Mutating an antibody Fv against ATG27

The target was autophagy-related protein 27 (ATG27) from Vanderwaltozyma polyspora.

Target sequence: LKCANNRVLRKYHIDKHSAKKSVARDTPPSKTTEKWYVNPCEEHPADDIYDGCDKSDDICGIVMVDLPVFNKDPFVIKRIEATDMASFTATEESNALVLRYTGISWGQNMVAANIRYFCDKNSNEDEITSSIWANNDISIIIKGPSGCKK

Starting heavy (HC) and light (LC) chains, each numbered sequentially: VH: QVQLVQSGAEVKKPGSSVKVSCKASGYTFTDYWMNWVRQAPGQGLEWIGIIYPGDSDTRYNAKFQGRVTITVDKSTTTAYMELSSLRSEDTAVYFCARLEFEGWYEYFDYWGQGTTVTVSS VL: DIQMTQSPSSLSASVGDRVTITCKASQSIRSYVAWYQQKPGKAPKFLIYAASSLQSGVPDRFSGSGSGTDFTLTISSLQPEDFATYFCQQYKSYPYTFGQGTKLEIK

Structure prediction before any mutation:
């Protein structure tokens, strides 16, 4: 009962939603694509999740590079998965619900993920509005119903 | 230290009701879910229901829905489980158990000593 | 409801033996399994959460493993105080359900 009995998460509509986003950036001579999937409560997995992600992932991130100058197919350079095996906390900060995952291994690095949920009562679905890397940590902002108190 | 102390053994007739108490001490009563679990003689464990004392949010195993009521008294830090329309198959040891969290994980970390309820004619 | 099926139902072993108890869920519960020890006339005692994480104070001869539907509890070198009944429990969904128990008897 992953989210139902948590002292913080039980106050929020987080158990009904998942979120996906694909973001492309031009970084000549390359193009970079980041694909994100966030589903911490596991109750509403997306029907069409990105290749290399699992529907049981809480967080899945895929970073791909396209090098057309070198006539190569796109390839994955970073894959991040956080499941219920990662260290996890839920807190409330400045009108945001914050999920922090730590101890996520990627190669020789340990990464952390911070998911901030802001309430949007005018939306029926969660939207990833930001995905920013800093100091080997990923910060994801989600706006939608999950960030709204019950 | 965390301690859950239950009321004493009960002998009941079929069709009657029993109310078992569980006095909690050594922690903030309203911050932890309280569960009721029973064990018939020589049998496994069966979950009855759960309550959050902070707001009385309550869930029951559908098997007991309609016959069980779980309540709390915050002033005495005591949880109660009342089972009505007793049958001989309700003969069991009844435990209260505190639910703890560790990240995403849940477990019953402290248990009461058990209350034997015997239903016989 | 998610059914938890333990095997064996009972087991006799000698001090020093390695003992393995298995638990199978009727559907995937990922790692949402806890293990308990219960001695006669006593309440259960919590041992392991998340299939494999030992509670503080539990001897390191106890270990757990598994994910999905198949889980194991292992005692690497059985001690006289390990005589008890062991239960697995799922907490993926309501109702919480327990395995029927494995009674461990020491020869």
């Amino acid at each position: 009962l992953k989210c139902a009995n948590n002292r913080v998460l039980r106050k929020y509509h987080i158990d009904k939603h998942s979120a996906k986003k694909s973001v492309a950036r031009d970084t000549p001579p390359s193009k970079t694509t980041e694909k994100w999937y966030v589903n911490p409560c596991e109750e509403h997995p997306a029907d069409d999740i990105y290749d290399g992600c699992d529907k049981s992932d809480d967080i899945c991130g895929i970073v791909m590079v396209d090098l057309p100058v070198f006539n190569k197919d796109p390839f994955v350079i970073k894959r991040i998965e956080a499941t219920d095996m990662a260290s996890f906390t839920a807190t409330e900060e400045s009108n945001a619900l914050v999920l922090r995952y730590t101890g996520i291994s990627w190669g020789q690095n340990m990464v952390a993920a911070n998911i901030r949920y802001f309430c949007d009562k005018n939306s029926n679905e969660d939207e990833i509005t930001s995905s920013i890397w800093a100091n080997n940590d990923i910060s994801i902002i989600i706006k939608g119903p999950s960030g709204c108190k019950k | 230290q965390v301690q859950l102390v239950q009321s004493g053994a009960e002998v009941k007739k079929p069709g009657s009701s029993v109310k078992v108490s569980c006095k909690a001490s050594g922690y903030t009563f309203t911050d932890y879910w309280m569960n009721w679990v029973r064990q018939a003689p020589g049998q496994g464990l069966e979950w009855i229901g759960i309550i959050y004392p902070g707001d009385s949010d309550t869930r029951y195993n559908a098997k007991f829905q309609g016959r069980v009521t779980i309540t709390v008294d915050k002033s005495t830090t005591t949880a109660y489980m009342e089972l009505s329309s007793l049958r001989s198959e309700d003969t069991a040891v009844y435990f209260c158990a505190r639910l703890e969290f560790e990240g995403w994980y849940e477990y019953f970390d402290y248990w009461g000593q058990g209350t034997t309820v015997t239903v016989s004619s | 409801d998610i059914q938890m099926t333990q095997s064996p139902s009972s087991l006799s072993a000698s001090v020093g033996d390695r003992v393995t108890i298995t638990c199978k869920a009727s559907q995937s519960i990922r790692s949402y399994v806890a293990w308990y020890q219960q001695k006669p006339g006593k309440a259960p005692k919590f041992l392991i959460y998340a299939a494999s994480s030992l509670q503080s104070g539990v001897p390191d001869r106890f270990s757990g493993s598994g994910s999905g539907t198949d889980f194991t509890l292992t005692i690497s070198s059985l001690q006289p105080e390990d005589f008890a009944t062991y239960f697995c429990q799922q907490y993926k969904s309501y109702p919480y359900t327990f395995g029927q128990g494995t009674k461990l008897e020491i020869k």

All structures and binding effects were computed, and experiments would be needed to confirm them.

The first step changed HC Phe101 to Tyr, HC Tyr107 to Ala and HC Tyr110 to Ile, and computed binding stayed about level. The tyrosine kept the phenylalanine's packing against target Asn5 and Asn6 and also reached Arg7, hydrogen bonding to its backbone. HC Trp104 lost contact with target Cys3 and Leu9, perhaps offsetting that gain. HC positions 107 and 110 made no stable target contact. The starting design remained the incumbent.

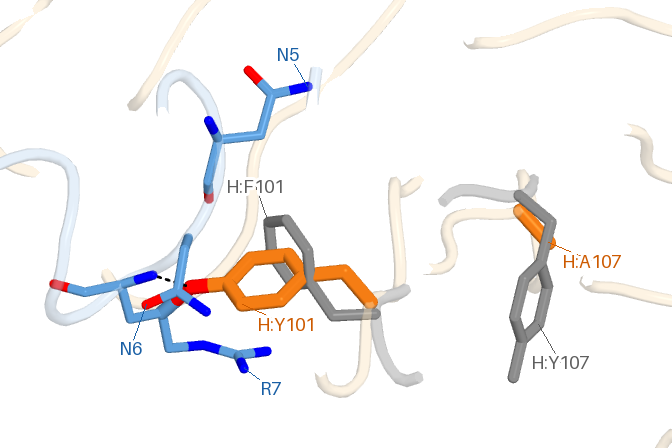
HC Phe101 to Tyr and HC Tyr107 to Ala with target Asn5, Asn6 and Arg7, showing old side chains in gray, new ones in orange and target residues in blue. Only one of the repeated predictions is pictured each time, with dashes for its possible hydrogen bonds; only those that persist from model to model count as bonds in the text.

The second step combined HC Asp31 to Glu, HC Tyr52 to Trp, HC Glu100 to Gln and LC Lys92 to Met. Predicted affinity probably decreased. HC Glu31 preserved a backbone hydrogen bond to target Arg7, and HC Trp52 lay against Arg7 as well as Arg10. However, HC Gln100 reduced a salt bridge with target Arg7 to a hydrogen bond, LC Met92 gave up one with target Glu42, and LC Arg30 lost its bridges to target Glu42 and Asp84. Lost charge pairing may have outweighed the added packing, and the set was dropped.

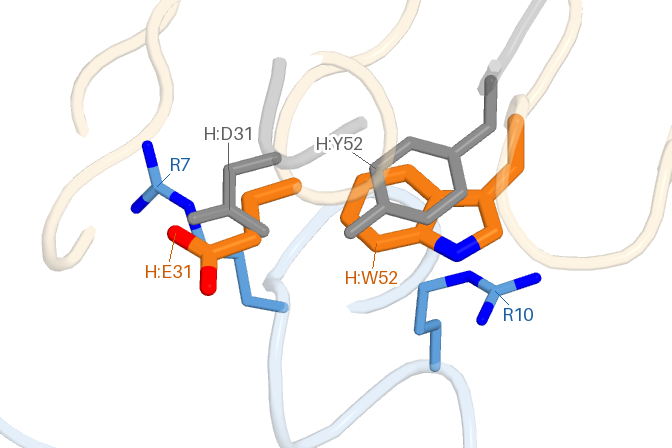
HC Tyr52 to Trp and HC Asp31 to Glu with target Arg7 and Arg10.

The third step changed HC Tyr107 to Ala, HC Tyr110 to Ile, LC Val33 to Leu, LC Ala34 to Asn and LC Lys92 to Tyr. Computed binding went up, and this became the incumbent. LC Tyr92 retained the main-chain hydrogen bond with target Leu1 but not the salt bridge to Glu42, suggesting that this bridge was dispensable. The other positions had no stable target contact, so the contacts did not explain the gain.

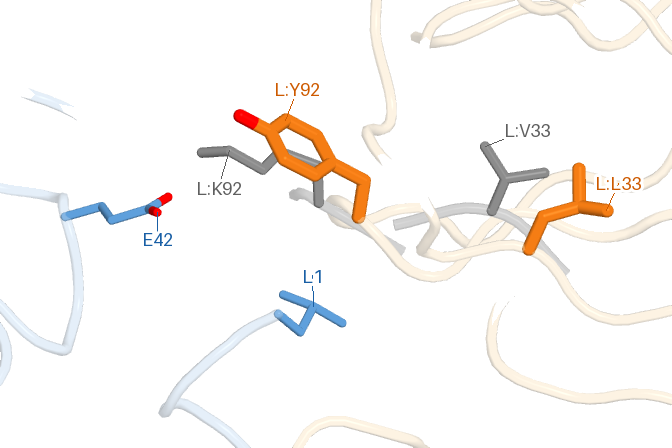
LC Lys92 to Tyr and LC Val33 to Leu with target Leu1 and Glu42.

The fourth step, HC Phe101 to His with LC Ala50 to Lys, was predicted to be tolerated but no better. The phenylalanine had touched only target Asn6 in this incumbent, whereas histidine added Asn5 and a hydrogen bond to the Lys2 backbone. LC Lys50 reached the backbone of target Met85 and Ala86, which alanine had not. The new polar bonds may only have repaid the cost of displacing water. Neither mutation was kept.

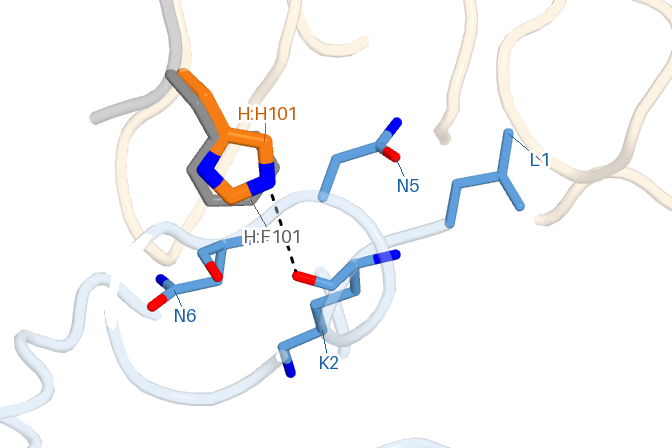
HC Phe101 to His with target Leu1, Lys2, Asn5 and Asn6.

The fifth step paired HC Trp104 to Phe with LC Ala50 to Lys, and predicted affinity was essentially unchanged. The smaller ring still met target Lys2, Asp84, Phe88 and Tyr101, while exchanging Cys3 and Leu9 for Asp58, Thr83 and Ala86. This patch appeared to accept either aromatic residue. LC Lys50 hydrogen bonded to the backbone of target Asp84. The incumbent stood.

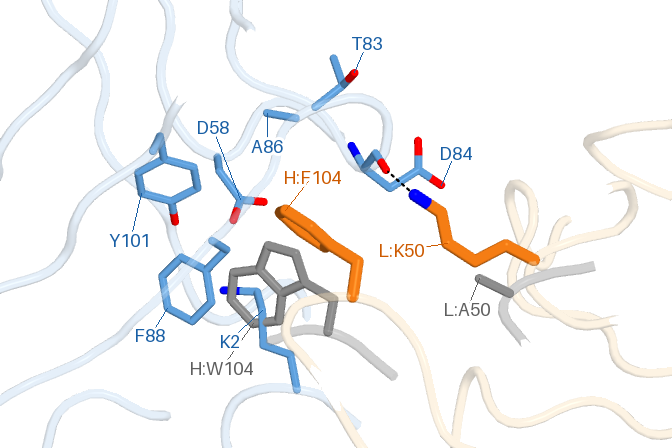
HC Trp104 to Phe and LC Ala50 to Lys with target residues including Lys2, Asp84, Phe88 and Tyr101.

The sixth step changed HC Glu100 to Thr, HC Tyr105 to Thr and LC Ala50 to Lys. Computed binding went down sharply, and the set was discarded. None of the replaced residues had a stable target contact in the incumbent, and the variant could not be placed reliably on the target. An altered HC CDR3 loop shape was possible, but the contacts offered no explanation.

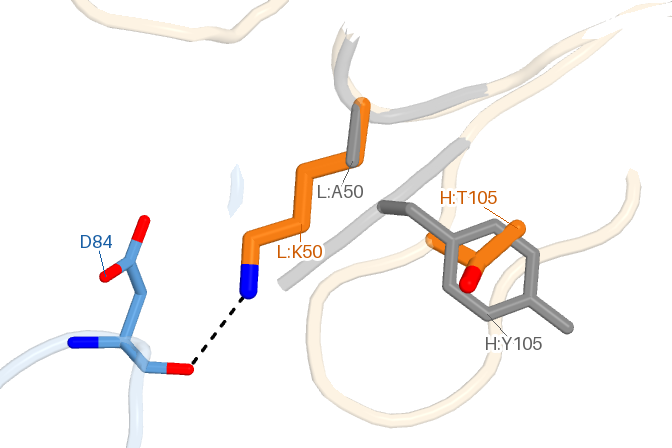
LC Ala50 to Lys and HC Tyr105 to Thr with target Asp84, the old binder overlaid on the new pose.

The seventh step, comprising HC Asp55 to Tyr, LC Arg30 to Lys and LC Tyr32 to Trp, was predicted to be severely damaging. HC Asp55 had formed a salt bridge with target Arg10, and LC Arg30 had paired with target Glu42 and Asp84. LC Tyr32 had rested against target Lys2 and hydrogen bonded to Asp84. No dependable model of the new complex emerged. Disturbing these polar anchors together was a plausible cause, and the incumbent was retained.

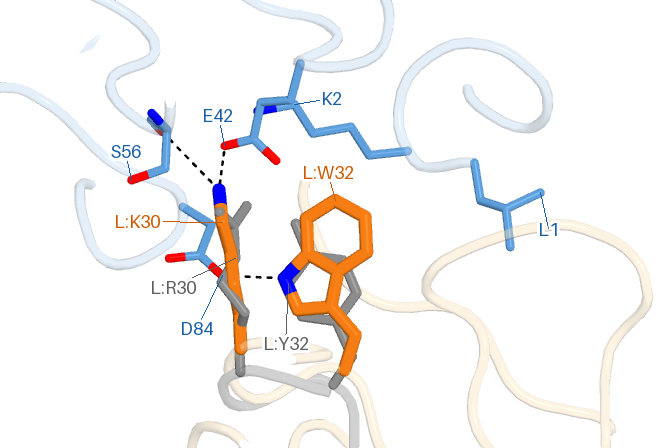
LC Arg30 to Lys and LC Tyr32 to Trp with target residues including Lys2, Glu42 and Asp84.

The eighth step changed HC Tyr52 to Trp, HC Tyr105 to Thr and LC Ala50 to Lys. Predicted affinity increased, and all three were carried forward. The broader ring of HC Trp52 covered target Arg7 in addition to Arg10, consistent with the attraction between aromatic faces and arginine. LC Lys50 gained packing and a hydrogen bond to the backbone of target Asp84, while HC position 105 still had no stable contact. No single mutation could be credited. Because two were shared with the sixth step, HC Glu100 to Thr became the likeliest source of that earlier loss.

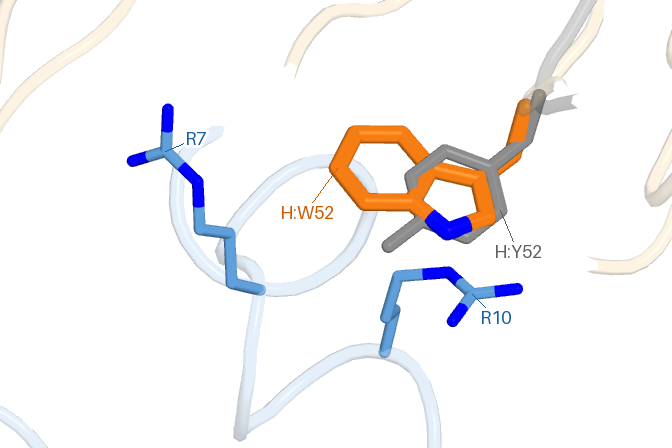
HC Tyr52 to Trp with target Arg7 and Arg10.

The ninth step, HC Glu102 to Gln alone, was computed to be strongly unfavorable and was rejected. Neither side chain made a lasting target contact, although LC Tyr32 lost its hydrogen bond to target Asp84. The negative charge may have mattered indirectly, through loop conformation or longer-range electrostatics.

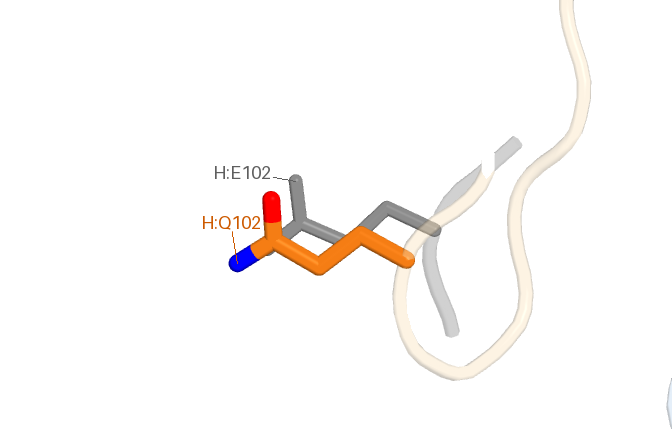
HC Glu102 to Gln, with no target residue near enough to be drawn.

The tenth step changed LC Arg30 to Lys and LC Ser31 to Arg, and computed binding probably went down. LC Lys30 kept the salt bridge to target Glu42 but not the one to Asp84, perhaps because lysine spans two carboxylates less readily than arginine does. LC Arg31 gained packing against target Asp84 and Met85, while LC Tyr32 again lost its hydrogen bond to target Asp84. The pair was not adopted.

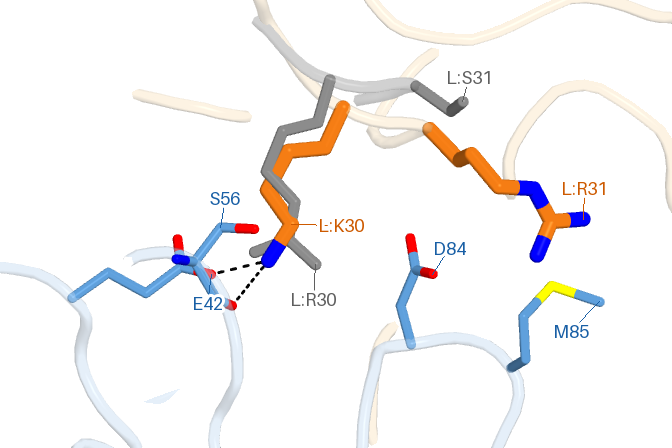
LC Arg30 to Lys and LC Ser31 to Arg with target Glu42, Ser56, Asp84 and Met85.

The eleventh step combined HC Phe101 to Val, HC Trp104 to Phe and HC Ala107 to Tyr. It was predicted to be advantageous and supplied the new incumbent. HC Val101 touched only target Asn5, giving up Asn6 and Arg7. HC Phe104 retained target Lys2, Asp84, Phe88 and Tyr101, but shed Asp58, Thr83 and a hydrogen bond to the Ala86 backbone. HC Tyr107 made no stable contact. The shrinking contacts did not explain the gain, though the loop may have fitted with less strain.

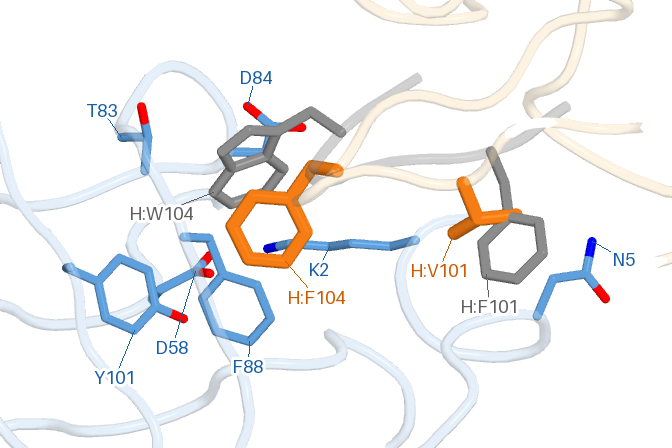
HC Trp104 to Phe and HC Phe101 to Val with target residues including Lys2, Asn5, Asp84, Phe88 and Tyr101.

The twelfth step changed HC Ile50 to Gln, HC Phe104 to Trp and HC Ile110 to Tyr, and the variant scored below the incumbent. HC Gln50 only grazed target Asn5, HC Trp104 added target Cys3 and Leu9, and HC position 110 still lacked stable contact. HC Leu99 gained packing against target Asn5, but HC Trp33 lost its packing against target Arg10. That loss may have contributed, and the mutations were set aside.

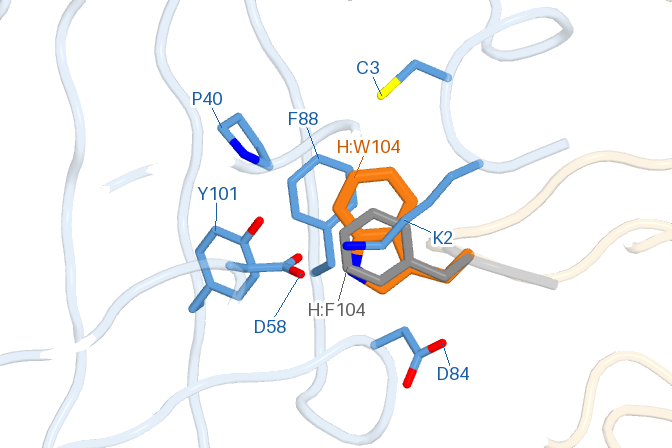
HC Phe104 to Trp with target residues including Lys2, Cys3, Asp84, Phe88 and Tyr101.

The thirteenth step was LC Ser93 to Leu, and predicted affinity decreased. Both residues made only marginal contact with target Leu1, leaving the result unexplained. A bulkier, nonpolar side chain might have disturbed the surrounding loop, which held that target residue. Serine was retained.

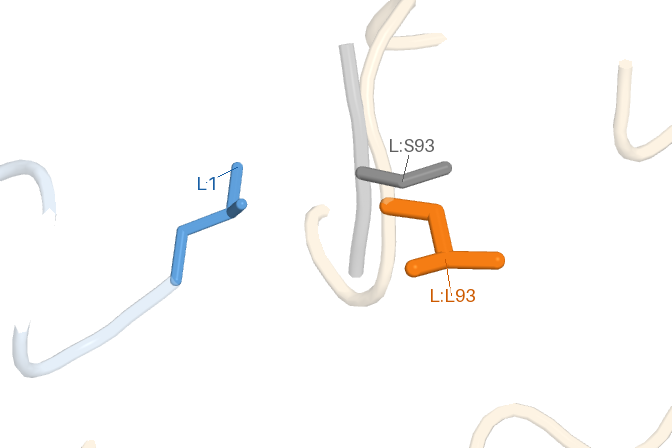
LC Ser93 to Leu with target Leu1.

The fourteenth step changed HC Trp52 to Tyr, HC Val101 to Trp and HC Tyr107 to Ala. The variant scored far below the incumbent and was discarded. HC Trp52 had covered target Arg7 and Arg10, and HC Val101 had sat against target Asn5, but the new complex was too uncertain to assign contacts. Tyrosine at HC 52 and alanine at HC 107 had both appeared in an earlier incumbent, making crowding by HC Trp101 a plausible but unisolated cause.

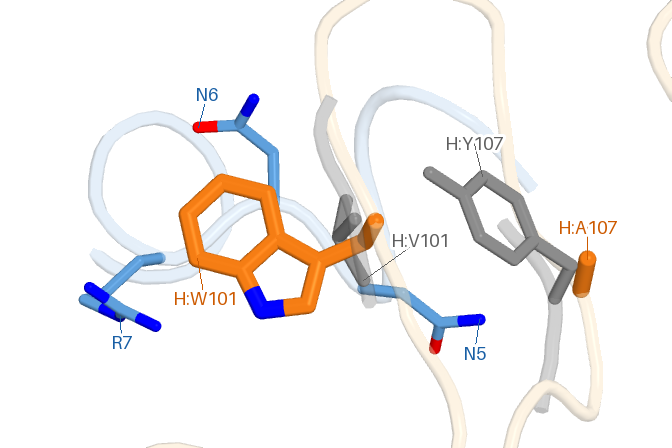
HC Val101 to Trp and HC Tyr107 to Ala with target Asn5, Asn6 and Arg7.

The best design came from the eleventh step, with a confidently modelled interface and predicted affinity far above that of the start. It differed by HC Trp52, Val101, Phe104, Thr105 and Ile110, and LC Leu33, Asn34, Lys50 and Tyr92.

Final sequence: VH: QVQLVQSGAEVKKPGSSVKVSCKASGYTFTDYWMNWVRQAPGQGLEWIGIIWPGDSDTRYNAKFQGRVTITVDKSTTTAYMELSSLRSEDTAVYFCARLEVEGFTEYFDIWGQGTTVTVSS VL: DIQMTQSPSSLSASVGDRVTITCKASQSIRSYLNWYQQKPGKAPKFLIYKASSLQSGVPDRFSGSGSGTDFTLTISSLQPEDFATYFCQQYYSYPYTFGQGTKLEIK

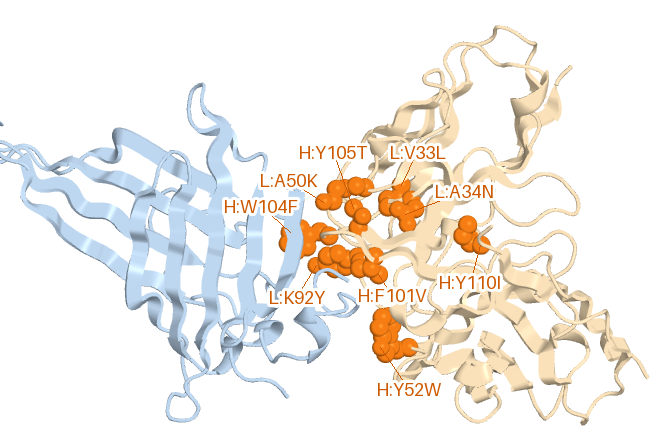
The final complex, with the target pale blue, the binder pale orange and side chains that differ from the start as orange spheres.

Overall, the predictions favored aromatic and acidic residues around target Arg7 and Arg10, with HC Trp52 against both and HC Trp33, Asp55 and Asp57 engaging the latter. Target Leu1 and Asn5 were held by the backbone of LC positions 91 and 92, the rings and hydroxyls of LC Tyr94 and Tyr96, and hydrogen bonds from HC Trp33 and Glu106. Target Asp84 suited basic residues and hydrogen bond donors, namely LC Arg30, Tyr32 and Lys50. The patch of target Lys2, Phe88 and Tyr101 took an aromatic residue at HC 104, with phenylalanine faring best alongside HC Val101 and Tyr107.

The predictions argued against neutralizing HC Glu102 or placing leucine at LC 93, despite their scant target contact. Less certainly, since these mutations came in groups, they also disfavored tryptophan at HC 101 and replacing HC Asp55, HC Glu100, LC Arg30 or LC Tyr32.